# Side-chain swaps in a minibinder for a sigma factor 70 region 4 domain protein

The target is an RNA polymerase sigma factor 70 region 4 type 2 domain-containing protein from Prolixibacteraceae.

Target sequence: MKIVKEIGFDEAGLWRKFKSGSQDALGIIFQHYFRELYYYGLKIIPVSDIVKDVIQEMFVQLWGRRATLGIVKNIKAYLLVTLRRELIRTLKNAKSELLDEGMKINGFIISTEDFIIESEDRVEFNEKLAASIQSLTARQREVIFLRFYNNLDFPELAEVLGMNVQSVRNLLFRSLEKIREGLRGLGLHKTDNLEIILFHLFSKNHKIL

Starting binder sequence: MNVEEVKKIIDESDPKSIDEGFKLFFELFSKLDEDLKKAGDPELARKDYKEFFRLFAEYFSELEAR

The two are predicted to dock like this:
């Protein structure tokens, strides 16, 4: 049922209610954003318990400090900025144990497991697309994931990545260009629009199965 | 209300939909929050809030998998 999503569409109003002490608003924010935060966090630290722990601590802090927090127009972007910062701090503080997992070097690993499963006709295409995405730099993979899985616009991407908007536009453009190049050498000209395909394949609703 | 009681109530209620789960979340959090404020123990409050969010994250993940 999608009733909760429809109720929560006014993000500014929802944030205002949360700041005023509405436990109902807290519940809506947590339920609505937890999965997006979790799967994004796994791309930074691929250890489920650590990511869950950081998200849970984040919500404890948000609830305790709610009256002093600023006005937020985009809850998703605000939460992603906060989560990204806390996970990077966690990585730095837990040095040797996390480094053995190769997280710092090979961050933001994307594979066909991040895509929805449609049919066998799409398996080879999805594998080549995933390989093309994986050949990108970690920062390029991150902007692809934030754009197409988390559905952030350019100002939001800039906020989360700590970049100016033009730099983000260029980063995304170069990332998409590289992906297109990776797909051309195989005679795979099935797709009319790579961005539409990426939004479809990264659909968060299908990954919840 | 403490986190052990929260866990018991979640297990016994077994809500079947996201709407039912959200209603349960609000009821349990409200009671936990009230009791933690009365206890006046910041370290207990931090620990119990964190465990509460952990329990509900597990619950919603399980519900979505159905």
């Amino acid at each position: 049922m999608k009733i909760v999503k429809e109720i929560g569409f006014d993000e500014a109003g929802l944030w205002r209610k949360f700041k005023s002490g509405s436990q109902d608003a807290l519940g809506i924010i947590f339920q609505h954003y937890f999965r997006e935060l979790y799967y994004y966090g796994l791309k930074i630290i691929p250890v489920s318990d650590i990511v869950k722990d950081v998200i849970q601590e984040m919500f404890v802090q948000l609830w305790g400090r709610r009256a002093t927090l600023g006005i937020v127009k985009n809850i998703k972007a605000y939460l992603l900025v906060t989560l990204r910062r806390e996970l990077i701090r966690t990585l730095k503080n837990a040095k040797s144990e996390l480094l053995d997992e190769g997280m710092k070097i090979n961050g933001f690993i994307i594979s066909t497991e991040d895509f929805i499963i449609e049919s066998e006709d799409r398996v080879e295409f999805n594998e080549k697309l995933a390989a093309s995405i994986q050949s990108l730099t970690a920062r390029q993979r991150e902007v692809i994931f934030l754009r197409f899985y988390n559905n952030l616009d350019f100002p939001e991407l800039a906020e989360v990545l700590g970049m100016n908007v033009q730099s983000v536009r260029n980063l995304l453009f170069r990332s998409l260009e590289k992906i297109r190049e990776g797909l051309r050498g195989l005679g795979l000209h099935k797709t009319d629009n790579l961005e539409i395909i990426l939004f479809h394949l990264f659909s968060k609703n299908h990954k919840i199965l | 209300m403490n986190v052990e009681e929260v866990k018991k109530i979640i297990d016994e209620s077994d809500p079947k939909s996201i709407d039912e789960g959200f209603k349960l979340f609000f009821e349990l959090f409200s009671k936990l929050d009230e009791d933690l404020k009365k206890a006046g123990d910041p370290e207990l409050a931090r620990k119990d809030y964190k465990e509460f969010f952990r329990l509900f994250a597990e619950y919603f993940s399980e519900l979505e998998a159905r």

All structures and outcomes here are computed predictions rather than measurements, so real binding may differ.

## 1. D33→E

The starting binder is our first reference. Its D33, on helix 2, hydrogen-bonds to target Q23 and W63 and rests against the tryptophan. If D33→E goes ahead, the reference is predicted to remain the better binder, so the swap is dropped.

The candidate cannot be placed reliably on the target, leaving no new contacts to read. Glutamate keeps the charge and adds a methylene group, which suggests that length matters here.

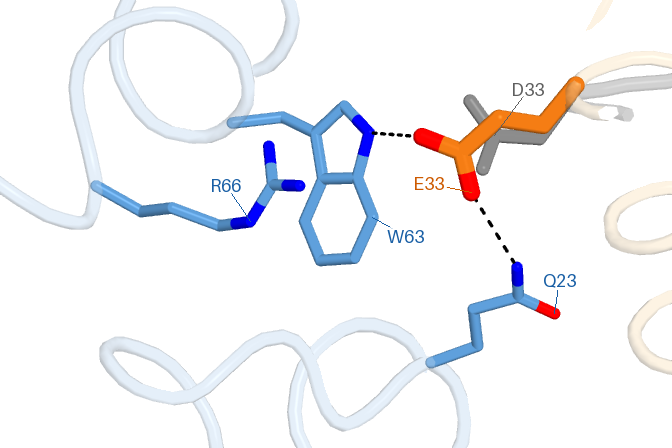
Binder D33→E, with the old side chain in gray, the new one in orange, and target Q23, W63 and R66 in blue. The close-ups each come from a single predicted structure, whose polar contacts are dashed; the discussion ignores those that don't recur across predictions.

## 2. S30→M

Binder S30, on helix 2, only grazes target Q23. The way I read the prediction, S30→M is a loss for binding, and the reference stands.

The modelled complex is too uncertain to show why. A long hydrophobic side chain may be a poor neighbour for the polar glutamine, but that is a guess.

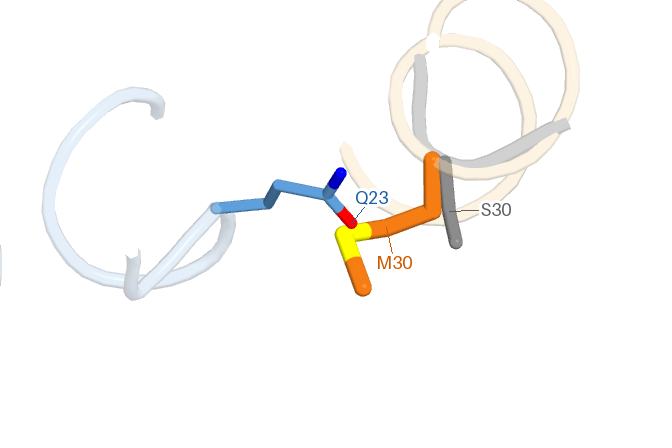
Binder S30→M, laid onto the reference's pose beside target Q23.

## 3. D14→N and F26→K

Binder D14 lies in a loop with no lasting target contact, while F26, on helix 2, leans on target Q23 and D24. With D14→N and F26→K together, the predicted change in binding is a large increase. This candidate becomes the reference.

N14 still has no regular partner. K26 packs against target D24 and forms a salt bridge with it, while binder D33 loses its hydrogen bond to target Q23. Taking an aromatic ring off a polar, acidic patch is a plausible benefit, but the swaps arrive together and neither can claim the gain alone.

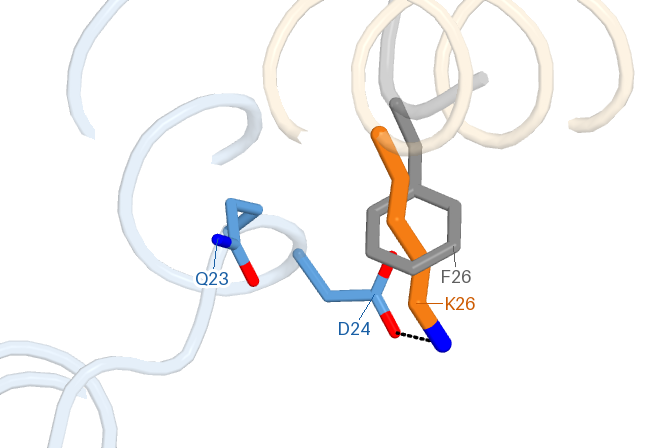
Binder F26→K with target Q23 and D24.

## 4. Y49→K

Binder Y49, on helix 3, lies against target V60 and W63. The computed verdict on Y49→K is a much improved binder, and the swap is carried forward.

K49 keeps the contact with V60 but leaves W63, and binder D33 also stops packing on that tryptophan. Lysine has a hydrocarbon stem that can cover a valine while its charged tip stays in water. Perhaps the tyrosine ring crowds the area around W63, and a slimmer side chain lets the helices settle.

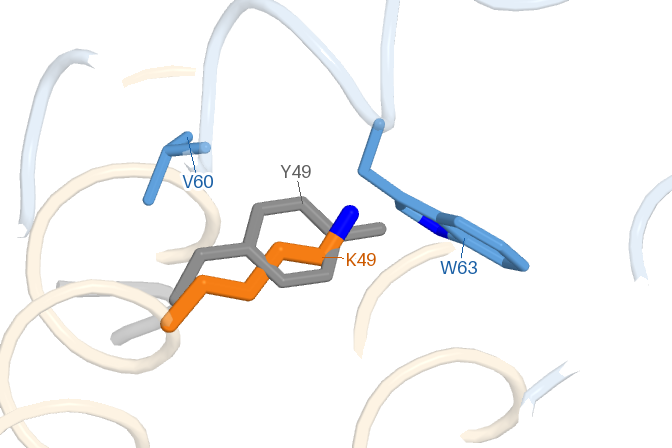
Binder Y49→K with target V60 and W63.

## 5. F29→I and F60→Q

Binder F29, on helix 2, nestles against target Q23, L26 and W63. Binder F60, on helix 3, meets target F30 and Q31. The variant carrying F29→I and F60→Q is expected to bind far less strongly, so neither swap is kept.

No dependable bound arrangement emerges. Isoleucine is shorter and branched, and glutamine is polar, so the likely cost is lost hydrophobic packing. We cannot tell whether one swap or both are responsible.

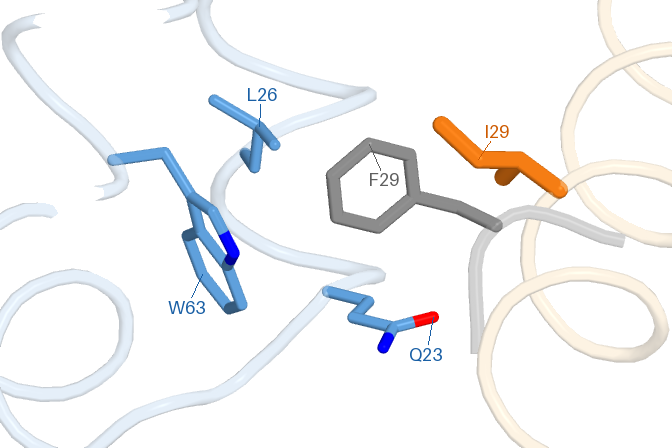
Binder F29→I with target Q23, L26 and W63.

## 6. D19→L

Binder D19, on helix 2, touches target I3 in the starting design but has no consistent contact in the current reference. If D19→L is made, the reference is predicted to be the better binder by a wide margin. Aspartate stays.

L19 makes no consistent contact either, so the contacts do not explain this result. An aspartate near the beginning of a helix can stabilize it, which is one possible reason for a cost within the binder itself.

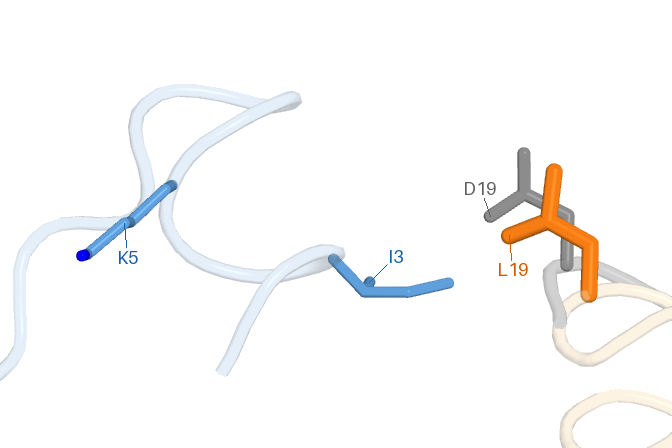
Binder D19→L with target I3 and K5.

## 7. K26→Y

In the reference, binder K26 packs against target Q23 and D24 and forms a salt bridge with D24. As I see it, K26→Y is a predicted loss for binding, and lysine remains.

Y26 touches the same residues without the salt bridge. The swap both removes a charge and restores an aromatic ring beside polar groups, and this comparison alone cannot separate those effects.

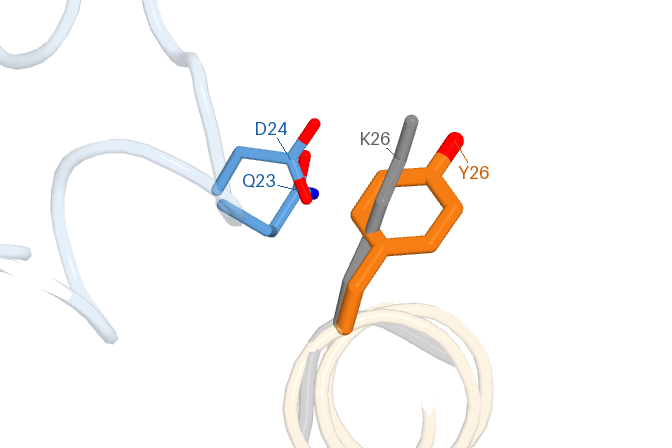
Binder K26→Y with target Q23 and D24.

## 8. K26→R

The same binder lysine, lying on target Q23 and paired with target D24, now becomes arginine. For K26→R, the computed change in binding is a decrease, so the reference is unchanged.

R26 preserves both the packing and the salt bridge, so the contacts offer no explanation. Positive charge is evidently not enough. Arginine and tyrosine both end in a broad, flat group, which may fit this spot poorly.

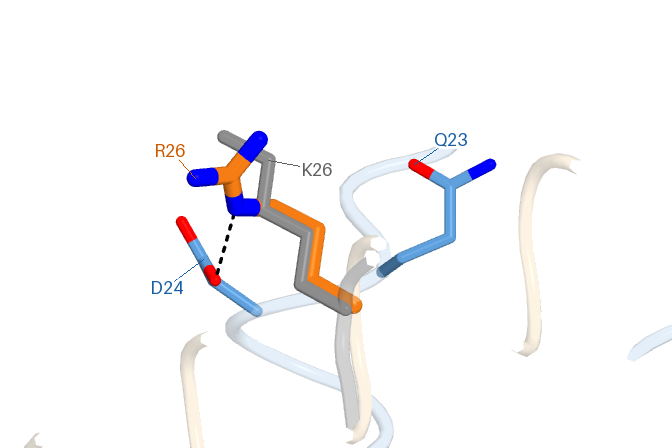
Binder K26→R with target Q23 and D24.

## 9. D33→E in the current reference

With N14, K26 and K49 in place, binder D33 has only its hydrogen bond to target W63. The predicted verdict on D33→E in this setting is a severely impaired binder, and the swap is set aside.

E33 hydrogen-bonds to target Q23 and W63 and packs on W63. Binder K37 also no longer sits near the like charge of target R66. These changes look favorable and do not account for the result. The longer side chain may make its contacts at the price of strain or a shifted helix.

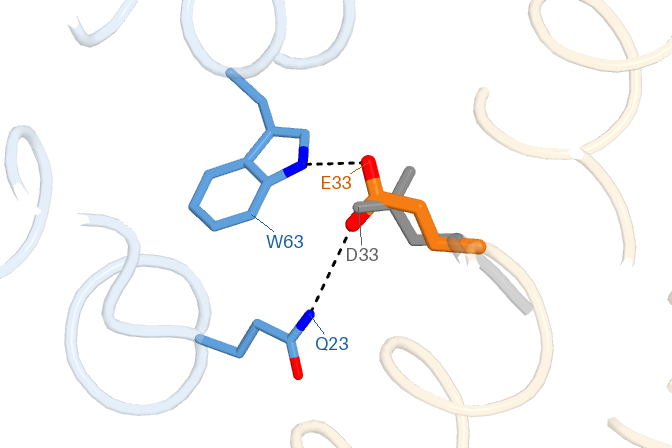
Binder D33→E with target Q23 and W63.

## 10. V3→I and P15→F

Binder V3 sits in helix 1 and P15 in a loop, and neither engages the target steadily. The variant with V3→I and P15→F is expected to bind about as strongly as the reference, which stays as it is.

Neither new side chain finds a stable partner on the target. The added hydrophobic surface probably does little because it is not buried in the interface.

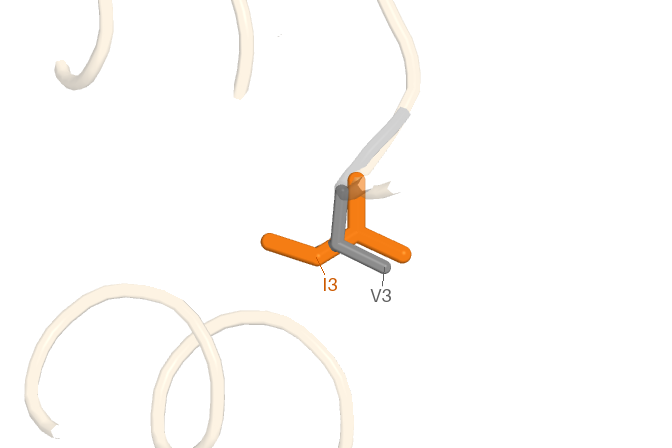
Binder V3→I, with no target residue close enough to be drawn.

## 11. F22→L

Binder F22, on helix 2, covers target G27, I28 and Q31. If F22→L goes ahead, the reference is predicted to be outperformed, so this candidate takes its place.

L22 touches the same residues, which suggests that the gain lies in the quality of the fit. Glycine leaves a shallow hollow on a helix surface, and leucine may settle by target G27 more easily than a rigid phenyl ring does.

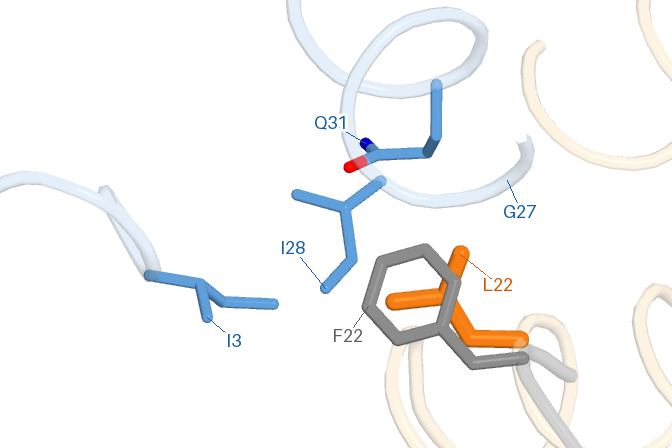
Binder F22→L with target I3, G27, I28 and Q31.

## 12. S30→K

Binder S30 still only brushes target Q23. To my eye, the prediction makes S30→K a non-event for binding, and serine is retained.

K30 now packs against Q23, but binder K26 loses its salt bridge to target D24, and binder F60 loses touch with target F30. These changes may cancel. Since lysine is tolerated, length alone is unlikely to explain the methionine result, although the reference has changed in between.

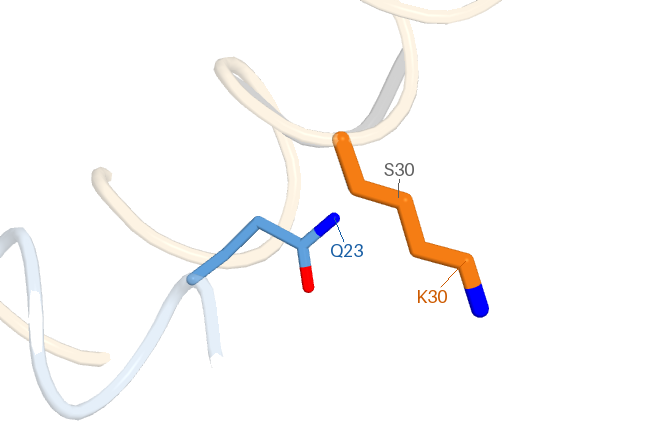
Binder S30→K with target Q23.

## 13. K26→L

Binder K26 currently rests on target D24 and forms a salt bridge with it. The modelled change in binding for K26→L is essentially none, and the swap is not carried forward.

The new leucine lies against target Q23 and D24. The salt bridge disappears, as do the hydrogen bond from binder D33 to target W63 and the contact of binder F60 with target F30. The charge pair therefore seems dispensable, and tyrosine's cost looks more like a matter of shape.

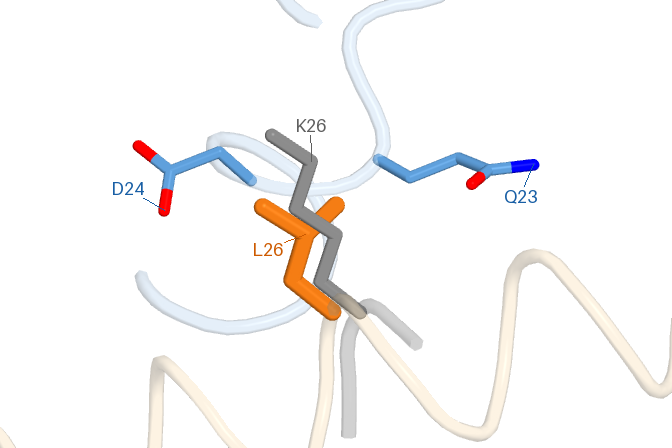
Binder K26→L with target Q23 and D24.

## 14. D33→L

Binder D33 hydrogen-bonds to target W63, and D33→L replaces it with a nonpolar side chain of similar shape. The computed verdict is a greatly impaired binder, so aspartate stays.

L33 packs on W63 but cannot hydrogen-bond to it. Binder F60 loses target F30, and binder K37 is no longer close to target R66. The missing hydrogen bond is unlikely to be the whole story, since candidate 13 loses it without penalty and glutamate keeps it yet fares badly. This position seems to need a side chain that is both short and polar.

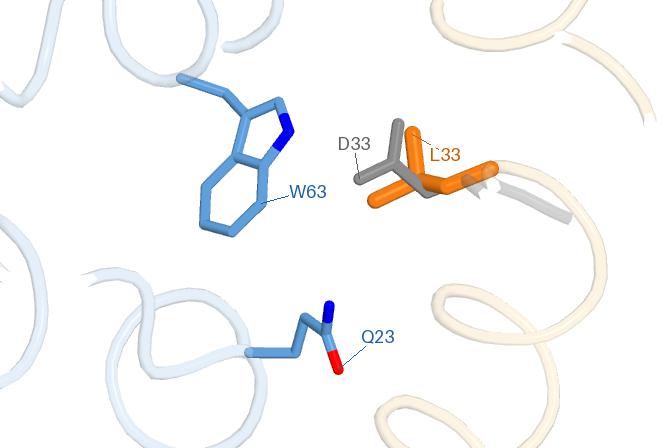
Binder D33→L with target Q23 and W63.

## 15. K26→N

Here binder K26, the salt-bridge partner of target D24, gives way to a small neutral amide. The K26→N variant is predicted to bind about as strongly as the reference, which keeps its lysine.

N26 touches target Q23 and D24 and hydrogen-bonds to D24. Lysine, leucine and asparagine differ widely in polarity yet do about equally well. What they share is the lack of a large, flat end group, which may be what counts.

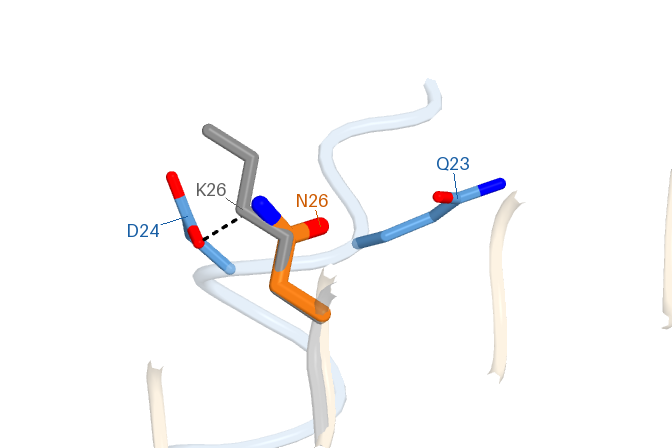
Binder K26→N with target Q23 and D24.

## 16. F53→M

Binder F53, on helix 3, sits in a largely hydrophobic pocket formed by target L26, F30, Q56, F59 and V60. If F53→M is made, the reference is expected to be roughly matched as a binder. Phenylalanine is kept.

M53 reaches only target F30 and Q56. Elsewhere, binder K50 gains packing on target D53, while binder F60 loses target F30. Methionine is flexible and nonpolar, and probably fills enough of the pocket to stand in for the ring.

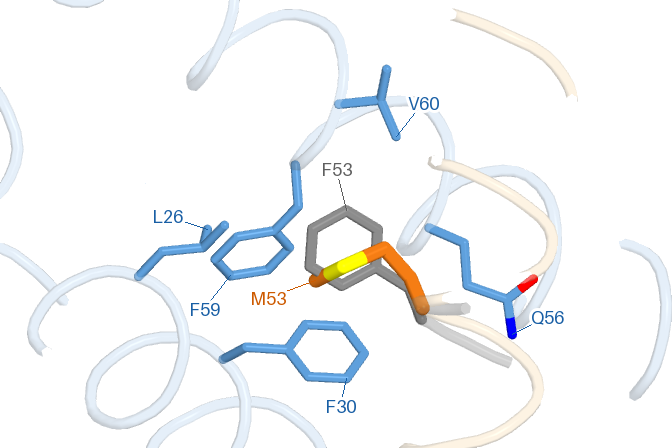
Binder F53→M with target L26, F30, Q56, F59 and V60.

## 17. F53→D

The same binder ring, surrounded by target L26, F30, Q56, F59 and V60, now becomes aspartate. I read F53→D as a large predicted loss for binding, and the reference holds.

The candidate has no trustworthy placement on the target. Burying a short, charged side chain among nonpolar ones would strip away its water and leave the pocket underfilled. Together with methionine, this suggests that hydrophobic bulk matters more here than aromaticity.

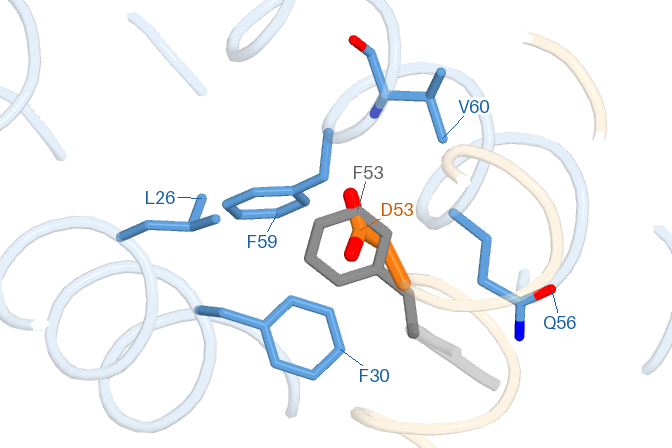
Binder F53→D, laid onto the reference's pose among target L26, F30, Q56, F59 and V60.

## 18. L22→Y and S61→N

Binder L22 lies on target G27, I28 and Q31. Binder S61, on helix 3, touches target L209 and hydrogen-bonds to its backbone. The predicted verdict on L22→Y with S61→N is a roughly equivalent binder, and neither swap is adopted.

Y22 keeps leucine's partners and adds a hydrogen bond to target Q31. N61 leaves L209 to pack on target F34 and hydrogen-bond to target R35. Both swaps may be neutral, or one may offset the other, so a ring at position 22 is not ruled out.

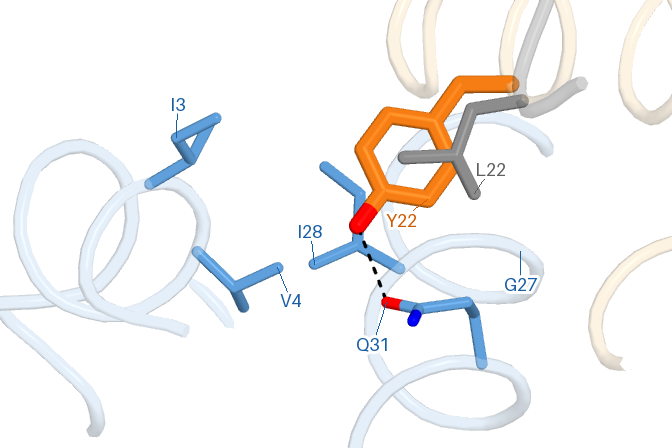
Binder L22→Y with target I3, V4, G27, I28 and Q31.

## The best-ranked design

Candidate 11, carrying D14→N, F22→L, F26→K and Y49→K, is the best of the series. Its interface is modelled with confidence, and it is predicted to bind far better than the starting design.

Final binder sequence: MNVEEVKKIIDESNPKSIDEGLKLFKELFSKLDEDLKKAGDPELARKDKKEFFRLFAEYFSELEAR

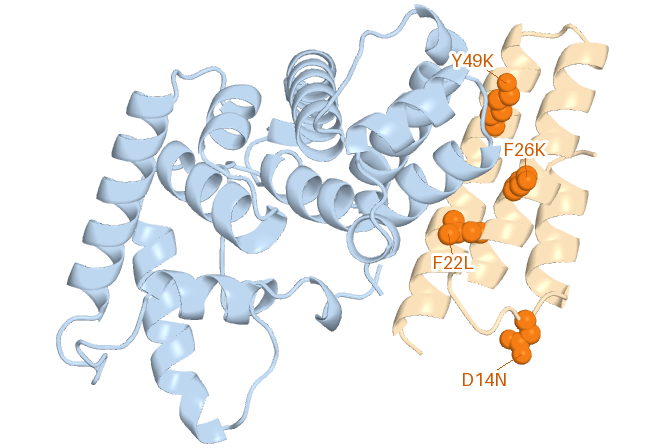
The whole final complex, with the target in pale blue, the binder in pale orange, and side chains that differ from the start as orange spheres.

## What this target wants from a binder

The predictions favor a hydrophobic core presented by binder helices 2 and 3. Position 53 needs a sizeable nonpolar side chain, with phenylalanine or methionine both serving. Binder F29 and F60 are best kept, although they are only tested together. Leucine is preferred to phenylalanine at position 22, over target G27, and lysine is strongly preferred to tyrosine at position 49, beside target V60.

Around that core, the predictions favor aspartate at binder position 33, facing target W63, and aspartate over leucine at 19, for reasons the contacts do not reveal. Position 26 accepts lysine, leucine or asparagine, and position 30 serine or lysine. Modelled salt bridges also join binder R46 to target E57, binder K50 to target D53 and E57, and binder E64 to target R35, though no swap tests their worth.

The predictions argue against aspartate at binder position 53, glutamate or leucine at 33, tyrosine or arginine at 26 and, at least in the starting design, methionine at 30. Across the series, they appear to reward a suitable size and polarity at each site more than added contacts.